# Mutating a minibinder against a DUF4325 domain-containing protein

The target was a DUF4325 domain-containing protein from Eubacteriales.

Target sequence: MGIVRVNVSEVINSPSALTREQGEKVYNCIVNNIKLENSVILDFNQIESIITPFLNVAIGKLYGDYPSDTIKKYLEIINIPNGKAASFNIVIRNAKSYYGNTIGYENAINNTFENEKG

Starting binder sequence: SKARAAKVLRRLRKLYKMFGKLSSDFFLYVMADIAEIRYKRLKDSGDESLADKLAEAKADYETIKRIYAVANFGDDNDPLGREIKKQLKEVFK

Predicted starting complex, target first:
Amino acid sequence: MGIVRVNVSEVINSPSALTREQGEKVYNCIVNNIKLENSVILDFNQIESIITPFLNVAIGKLYGDYPSDTIKKYLEIINIPNGKAASFNIVIRNAKSYYGNTIGYENAINNTFENEKG
Amino acid sequence: SKARAAKVLRRLRKLYKMFGKLSSDFFLYVMADIAEIRYKRLKDSGDESLADKLAEAKADYETIKRIYAVANFGDDNDPLGREIKKQLKEVFK
């Protein structure tokens, strides 16, 4: 059991955290460490831009895999760029709501798109 | 096409009323994610008997990505984008 610092700009090789693909790289880094029982310090130093397509995957998706208490235990986020803390909070709130009832959401969506064609 | 965008937006309006606790940007993220999964499953199956379903899933996914771009980046410089922007107000009301 250890502590691992993960620098987001190094993981995505960019100062701009914009895409789902970049988010998946960060998400996988976190999950792989949690599986090894390592705590993760996720460091946003040198990140200049963050938008929700990235955050929904990098952070939000974790709430589909783990209880909130487990994420709090294993994940600490540092160096959030000025003005972006609210975006993190919104992403986490939405993720808890969605992943707490994924079956209901998926059924409604599939029924709407599949049943229209007959 | 314009007809497909209208069809997809009508479906999104119905679904958003069911899922109204989510913020609008997260709702669109979920729709795009699921649309991609549906498309990729059909594409990866390699099942030629599902060609029509694959084409529909691809068109839906591309349409939802366009709707997402309009909503989040204001990509509305053409008649389709302007129509999407207009109808998005109805989706999220």

Every structure and effect reported here came from a model's prediction of the interface, not from measurement.

Step 1. Y29F, in helix 2 of the binder, left predicted binding essentially unchanged from the starting design, which served as the template. Tyr29 lay against the target's Asn56 and Val57, and phenylalanine did the same, suggesting that the ring could make these contacts without its hydroxyl. The mutation was not kept.

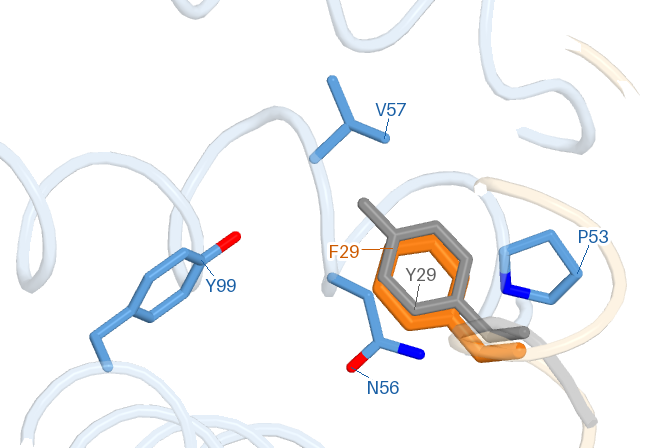
Y29F, with the old side chain in gray, the new one in orange, and target residues Pro53, Asn56, Val57 and Tyr99 in blue. Only one of the repeated predictions is pictured each time, with dashes for its possible hydrogen bonds; only those that persist from model to model count as bonds in the text.

Step 2. F26S, also in helix 2, was predicted to weaken binding greatly. Phe26 nestled among the target's Asn56, Asn94, Ala95 and Tyr98, whereas the serine variant could not be placed reliably on the target. Serine is polar and a modest helix former, and either property may have suited this position poorly. The template kept Phe26.

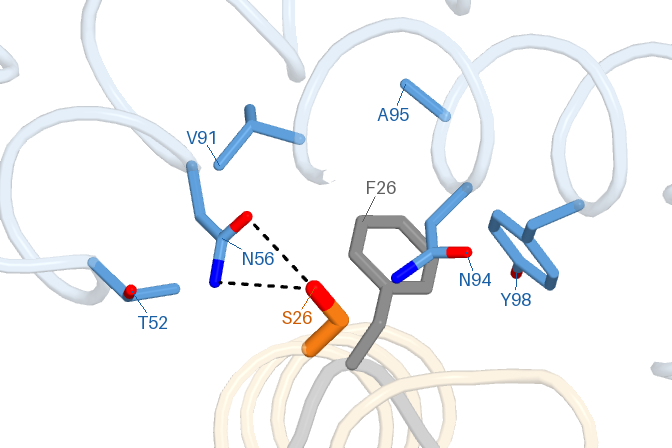
F26S, shown with target residues Asn56, Asn94, Ala95 and Tyr98.

Step 3. F19L, in the loop between helices 1 and 2, was predicted to be tolerated. Phe19 touched the target's Tyr105, Ala108 and Ile109. Leucine no longer reached Ile109, while the binder's Arg38 gained a contact with the target's Asn110. A smaller hydrophobic side chain seemed adequate, but it offered no advantage and was not adopted.

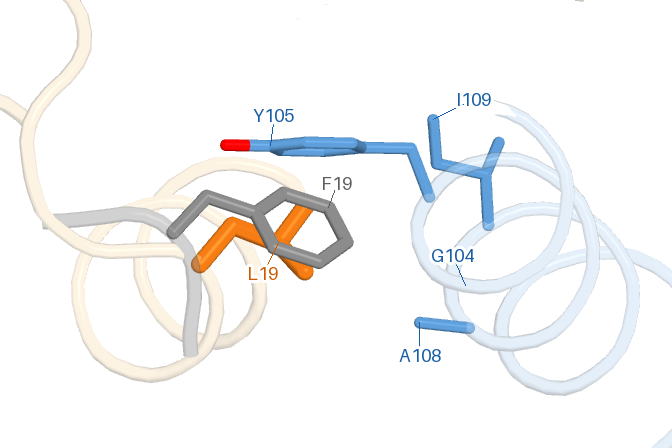
F19L, shown with target residues Tyr105, Ala108 and Ile109.

Step 4. With D60A, in helix 3, predicted affinity was lower. Asp60 rested against the target's Phe113, but alanine made no lasting contact. The binder's Ile64 also lost Phe113, its Leu15 lost the target's Ala108, and its Ser23 lost a backbone hydrogen bond to the target's Asn94. Such scattered losses suggested that Asp60 helped seat the binder as a whole, and it was retained.

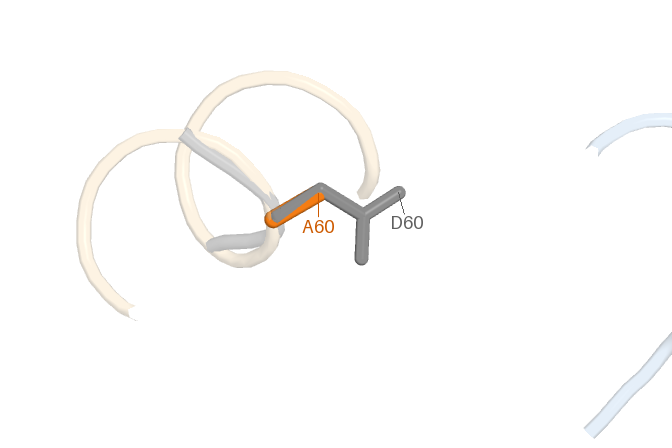
D60A, with the old binder laid onto the new pose and no target residue near enough to draw.

Step 5. R38M, in helix 2, made little difference to predicted binding. Arg38 leaned on the target's Phe113, and methionine met Asn110 instead. The binder's Tyr29 and Asp33 gained hydrogen bonds to the target's Asn56 backbone and Tyr98, respectively. However, Ser23 lost its hydrogen bonds to the target's Asn94, and the binder's Glu36 approached the like-charged Glu24 of the target. Gains and losses may have cancelled, and the template stood.

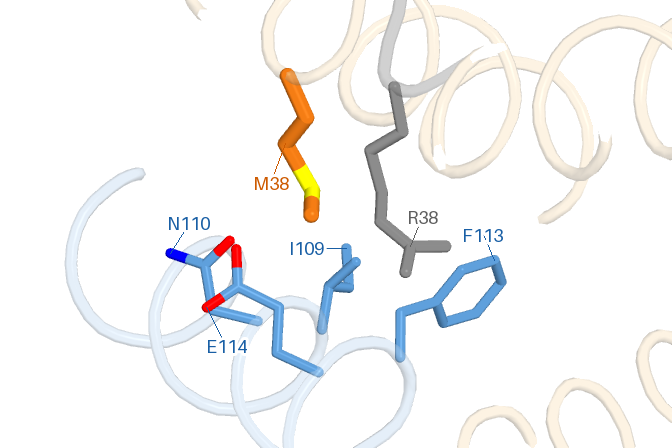
R38M, shown with target residues Ile109, Asn110, Phe113 and Glu114.

Step 6. K53I, in helix 3, was predicted to be very damaging and was dropped. Lys53 had no consistent contact with the target, and the isoleucine variant gave no dependable model of the complex, so the contacts did not explain the result.

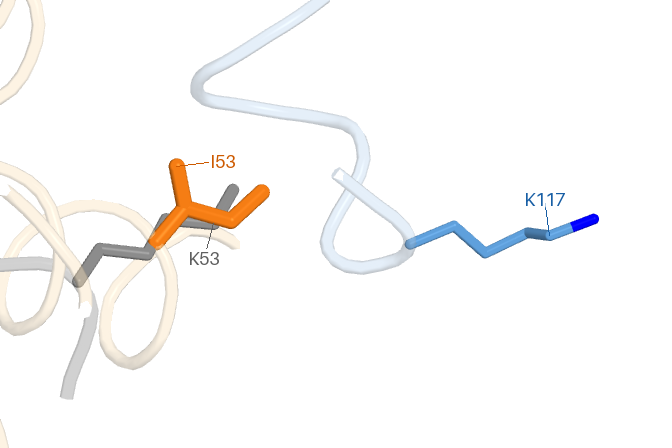
K53I, shown with target residue Lys117.

Step 7. After R38G, predicted binding was far weaker. Arginine had touched the target's Phe113, but with glycine the binder's placement became uncertain. Since methionine had been tolerated, loss of charge alone was an unlikely cause. More plausibly, the position needed a substantial side chain, or glycine's flexibility unsettled helix 2. Arg38 stayed.

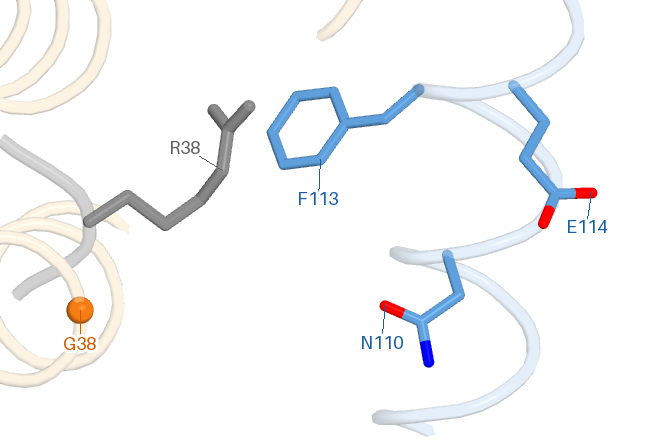
R38G, shown with target residues Asn110, Phe113 and Glu114.

Step 8. Y29T reduced predicted binding and was not carried forward. The tyrosine ring had covered the target's Asn56 and Val57, and no reliable bound arrangement emerged with threonine. Given that phenylalanine had been tolerated, a short, beta-branched side chain seemed a poor substitute for an aromatic ring in this helix.

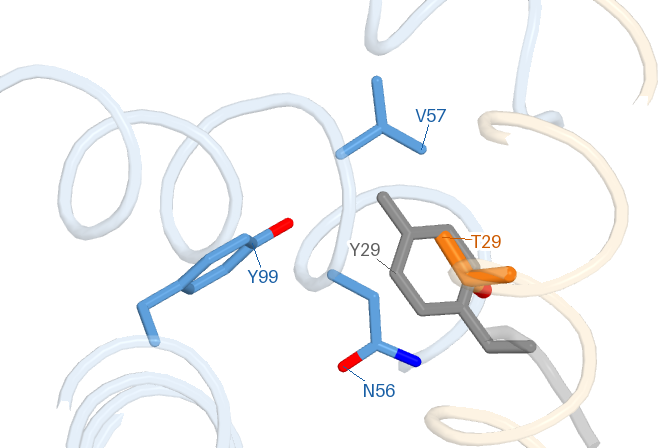
Y29T, shown with target residues Asn56, Val57 and Tyr99.

Step 9. F73A, in helix 3, was predicted to be tolerated. Phe73 touched the target's Ile51, while alanine had no stable partner. The binder's Ser23 lost its hydrogen bonds to the target's Asn94, but its Lys14, Tyr29 and Val30 picked up contacts with the target's Glu116, Tyr98 and Tyr105, respectively. These may have compensated for the missing ring. The template did not change.

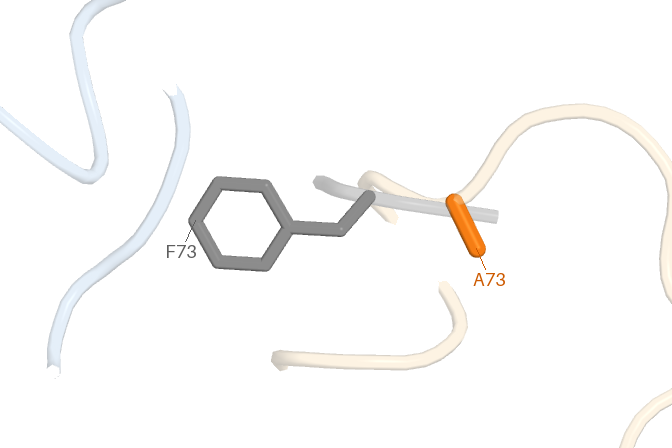
F73A, with the old binder superimposed on the new pose and no target residue within drawing range.

Step 10. With I34E, in helix 2, predicted affinity stayed about level. Like isoleucine, glutamate lay against the target's Ile109. It added a hydrogen bond to the target's Tyr98 but brought a negative charge near the target's Glu106. Repulsion may have offset the new bond, and the mutation was set aside.

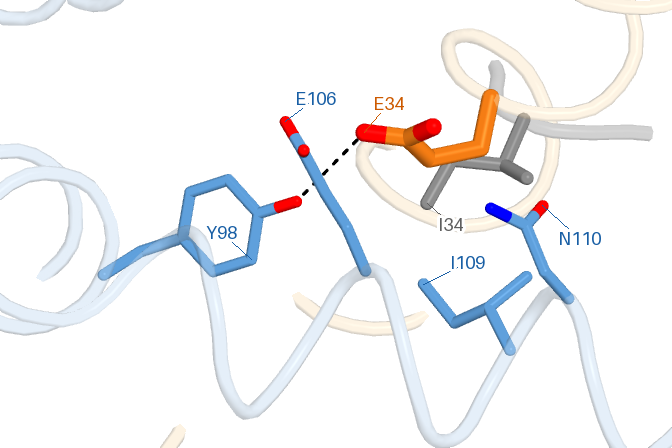
I34E, shown with target residues Tyr98, Glu106, Ile109 and Asn110.

Step 11. K21E, in the loop after helix 1, was predicted to strengthen binding. Lys21 only grazed the target's Asn94, whereas glutamate formed a hydrogen bond with the target's Tyr105. A carboxylate is a good acceptor for a tyrosine hydroxyl, which probably contributed to the gain. The binder's Lys7 and Lys14 also came into contact with the target's Gly118 and Glu116, respectively. This variant became the template.

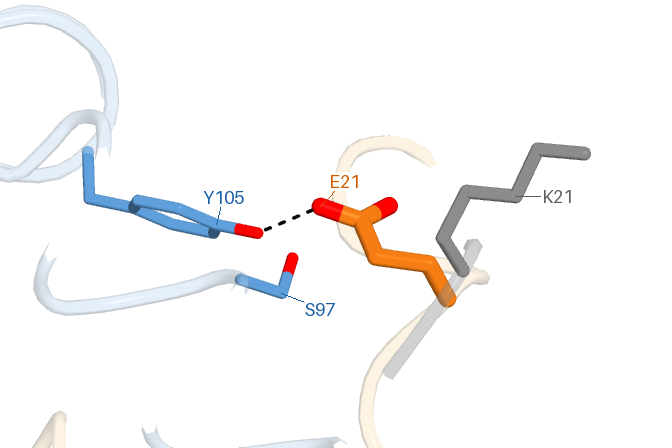
K21E, shown with target residues Ser97 and Tyr105.

Step 12. R11K, in helix 1, left predicted binding about the same as in the new template. Arg11 lay along the target's Thr112 and Phe113 and donated a hydrogen bond to the backbone of Glu116. Lysine preserved the packing without that bond, so the long aliphatic stem common to both residues may have mattered most. Arg11 remained.

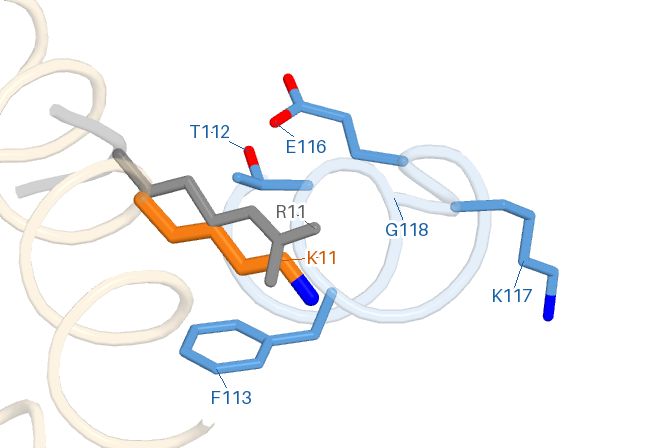
R11K, shown with target residues Thr112, Phe113 and Glu116.

Step 13. F26A was predicted to be tolerated. Of the ring's target partners, Asn56, Asn94, Ala95 and Tyr98, alanine kept only Asn94. The binder's Val30 and Asp33 gained contacts with the target's Tyr105 and Tyr98, respectively, while Ser23 lost its backbone hydrogen bond. Lost bulk alone therefore seemed unlikely to explain the serine result. Alanine's nonpolar, helix-favoring character may have made the difference, although this template also carried K21E. The mutation was not adopted.

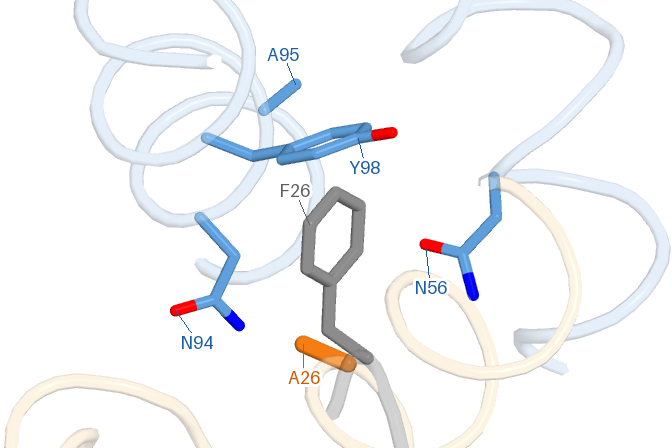
F26A, shown with target residues Asn56, Asn94, Ala95 and Tyr98.

Step 14. R10K, in helix 1, lowered predicted affinity. Arg10 reached the target's Gly118, but lysine held no regular contact. The binder's Lys7 also lost Gly118, its Ser23 lost the backbone hydrogen bond to the target's Asn94, and its Arg38 lost a salt bridge with the target's Glu114. Arginine's longer reach may have helped hold the end of the target chain, and the template kept it.

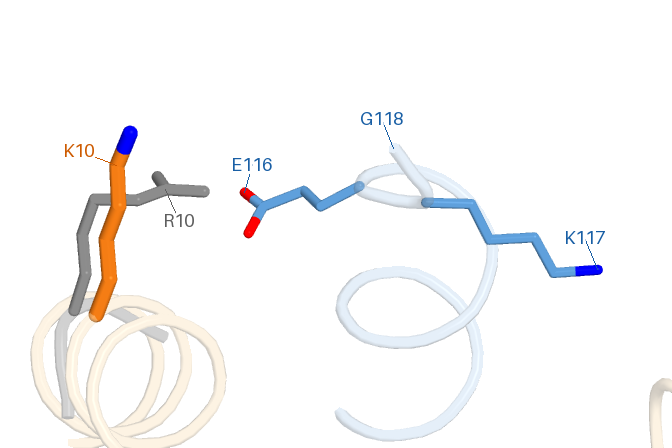
R10K, shown with target residues Glu116, Lys117 and Gly118.

Step 15. With F73Y, predicted binding was improved. In this template Phe73 rested on the target's Ile51 and Pro53. Tyrosine kept those contacts and added a hydrogen bond to the backbone of the target's Leu18. In helix 1, Arg11 gained a salt bridge with the target's Glu116, while Lys7 and Lys14 lost the contacts gained in step 11. Since removing the ring had cost little, the hydroxyl was the likely source of the benefit. F73Y joined K21E in the template.

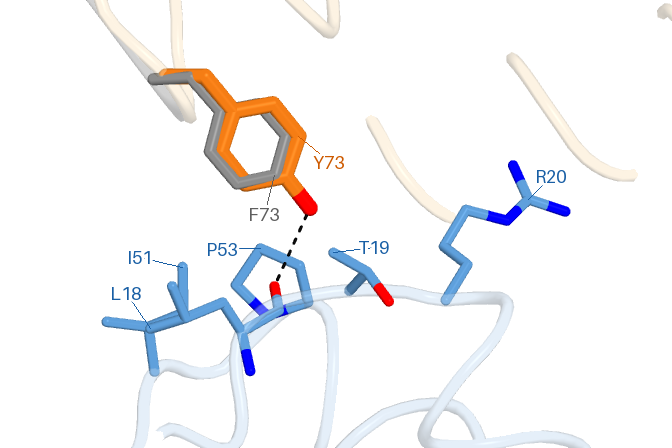
F73Y, shown with target residues Leu18, Ile51 and Pro53.

Step 16. I34W was predicted to strengthen binding greatly. By now Ile34 contacted the target's Tyr98, Tyr105, Glu106 and Ile109. Tryptophan kept Ile109, extended to Phe113 and formed a hydrogen bond with Asn110, while the binder's Arg38 gave up its own contacts with Asn110 and Phe113. An indole offers a broad hydrophobic face and a hydrogen bond donor, which appeared to suit this target helix without the charge that glutamate had brought. The mutation entered the template.

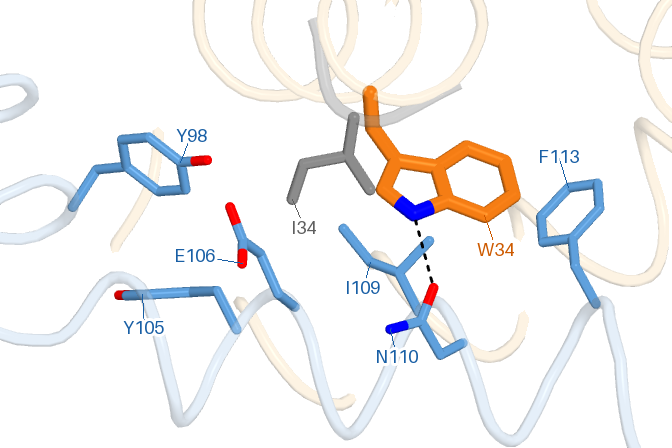
I34W, shown with target residues Tyr98, Tyr105, Glu106, Ile109, Asn110 and Phe113.

Step 17. After I37R, in helix 2, predicted binding was essentially unchanged. Ile37 had no persistent target partner, whereas arginine formed a salt bridge with the target's Glu106. Elsewhere, the binder's Tyr73 lost contact with the target's Pro53. Salt bridges often barely repay the cost of taking their charges out of water, which may have applied here. Ile37 was retained.

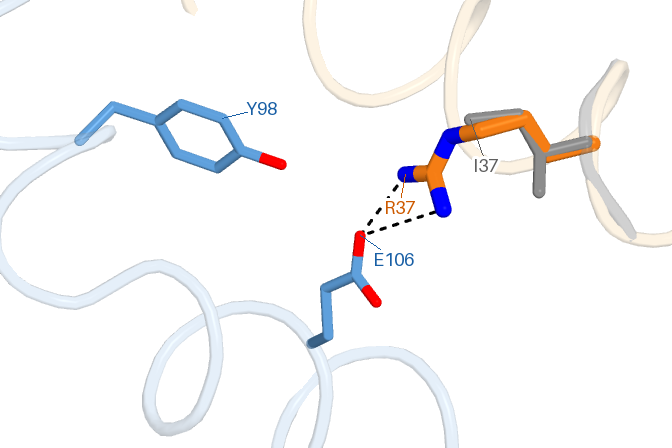
I37R, shown with target residues Tyr98 and Glu106.

Step 18. V30Y, in helix 2, was predicted to be very damaging. Val30 sat against the target's Tyr98. Tyrosine kept that contact, added a hydrogen bond to it and reached the target's Ile109. However, the binder's Ser23, Asp25 and Tyr29 lost hydrogen bonds to the target's Asn94, Asn56 and Tyr99, respectively. The larger ring may have pushed the start of helix 2 out of position, and the mutation was discarded.

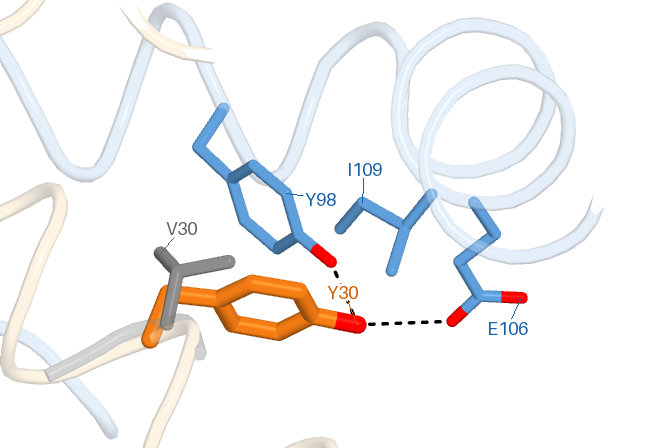
V30Y, shown with target residues Tyr98, Glu106 and Ile109.

The best design in the series was the template from step 16, carrying K21E, I34W and F73Y. Its predicted binding was far stronger than that of the starting design, and its interface was modelled with confidence.

Final binder sequence: SKARAAKVLRRLRKLYKMFGELSSDFFLYVMADWAEIRYKRLKDSGDESLADKLAEAKADYETIKRIYAVANYGDDNDPLGREIKKQLKEVFK

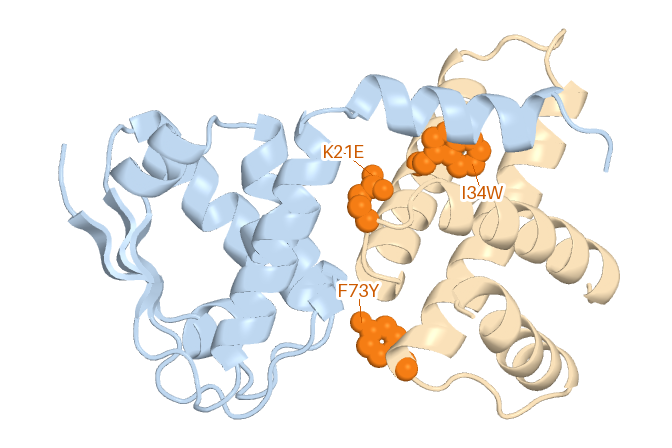
The whole final complex, with the target in pale blue, the binder in pale orange, and the side chains changed by K21E, I34W and F73Y as orange spheres.

The predictions favored a binder that covered the target's Ile109 and Phe113 with hydrophobic side chains, supplied by Leu15, Phe19, Met31, Trp34 and Ile64, with Arg11 and Asp60 also lying against Phe113. They also favored side chains able to form well-placed hydrogen bonds: tryptophan at position 34 to the target's Asn110, glutamate at 21 to its Tyr105, and tyrosine at 73 to its Leu18 backbone. Around the start of helix 2, where the binder's Ser23 and Asp25 made polar contacts, they preferred an aromatic ring at 29 and a compact side chain at 30. There was room for leucine at 19, lysine at 11, alanine at 26 or methionine at 38, each tried separately.

The substitutions to avoid, by these predictions, were serine at binder position 26, threonine at 29, tyrosine at 30 and glycine at 38, along with lysine at 10, isoleucine at 53 and alanine at 60. A new hydrogen bond or salt bridge did not by itself ensure higher predicted affinity, particularly when it came with a nearby like charge or the loss of neighboring bonds.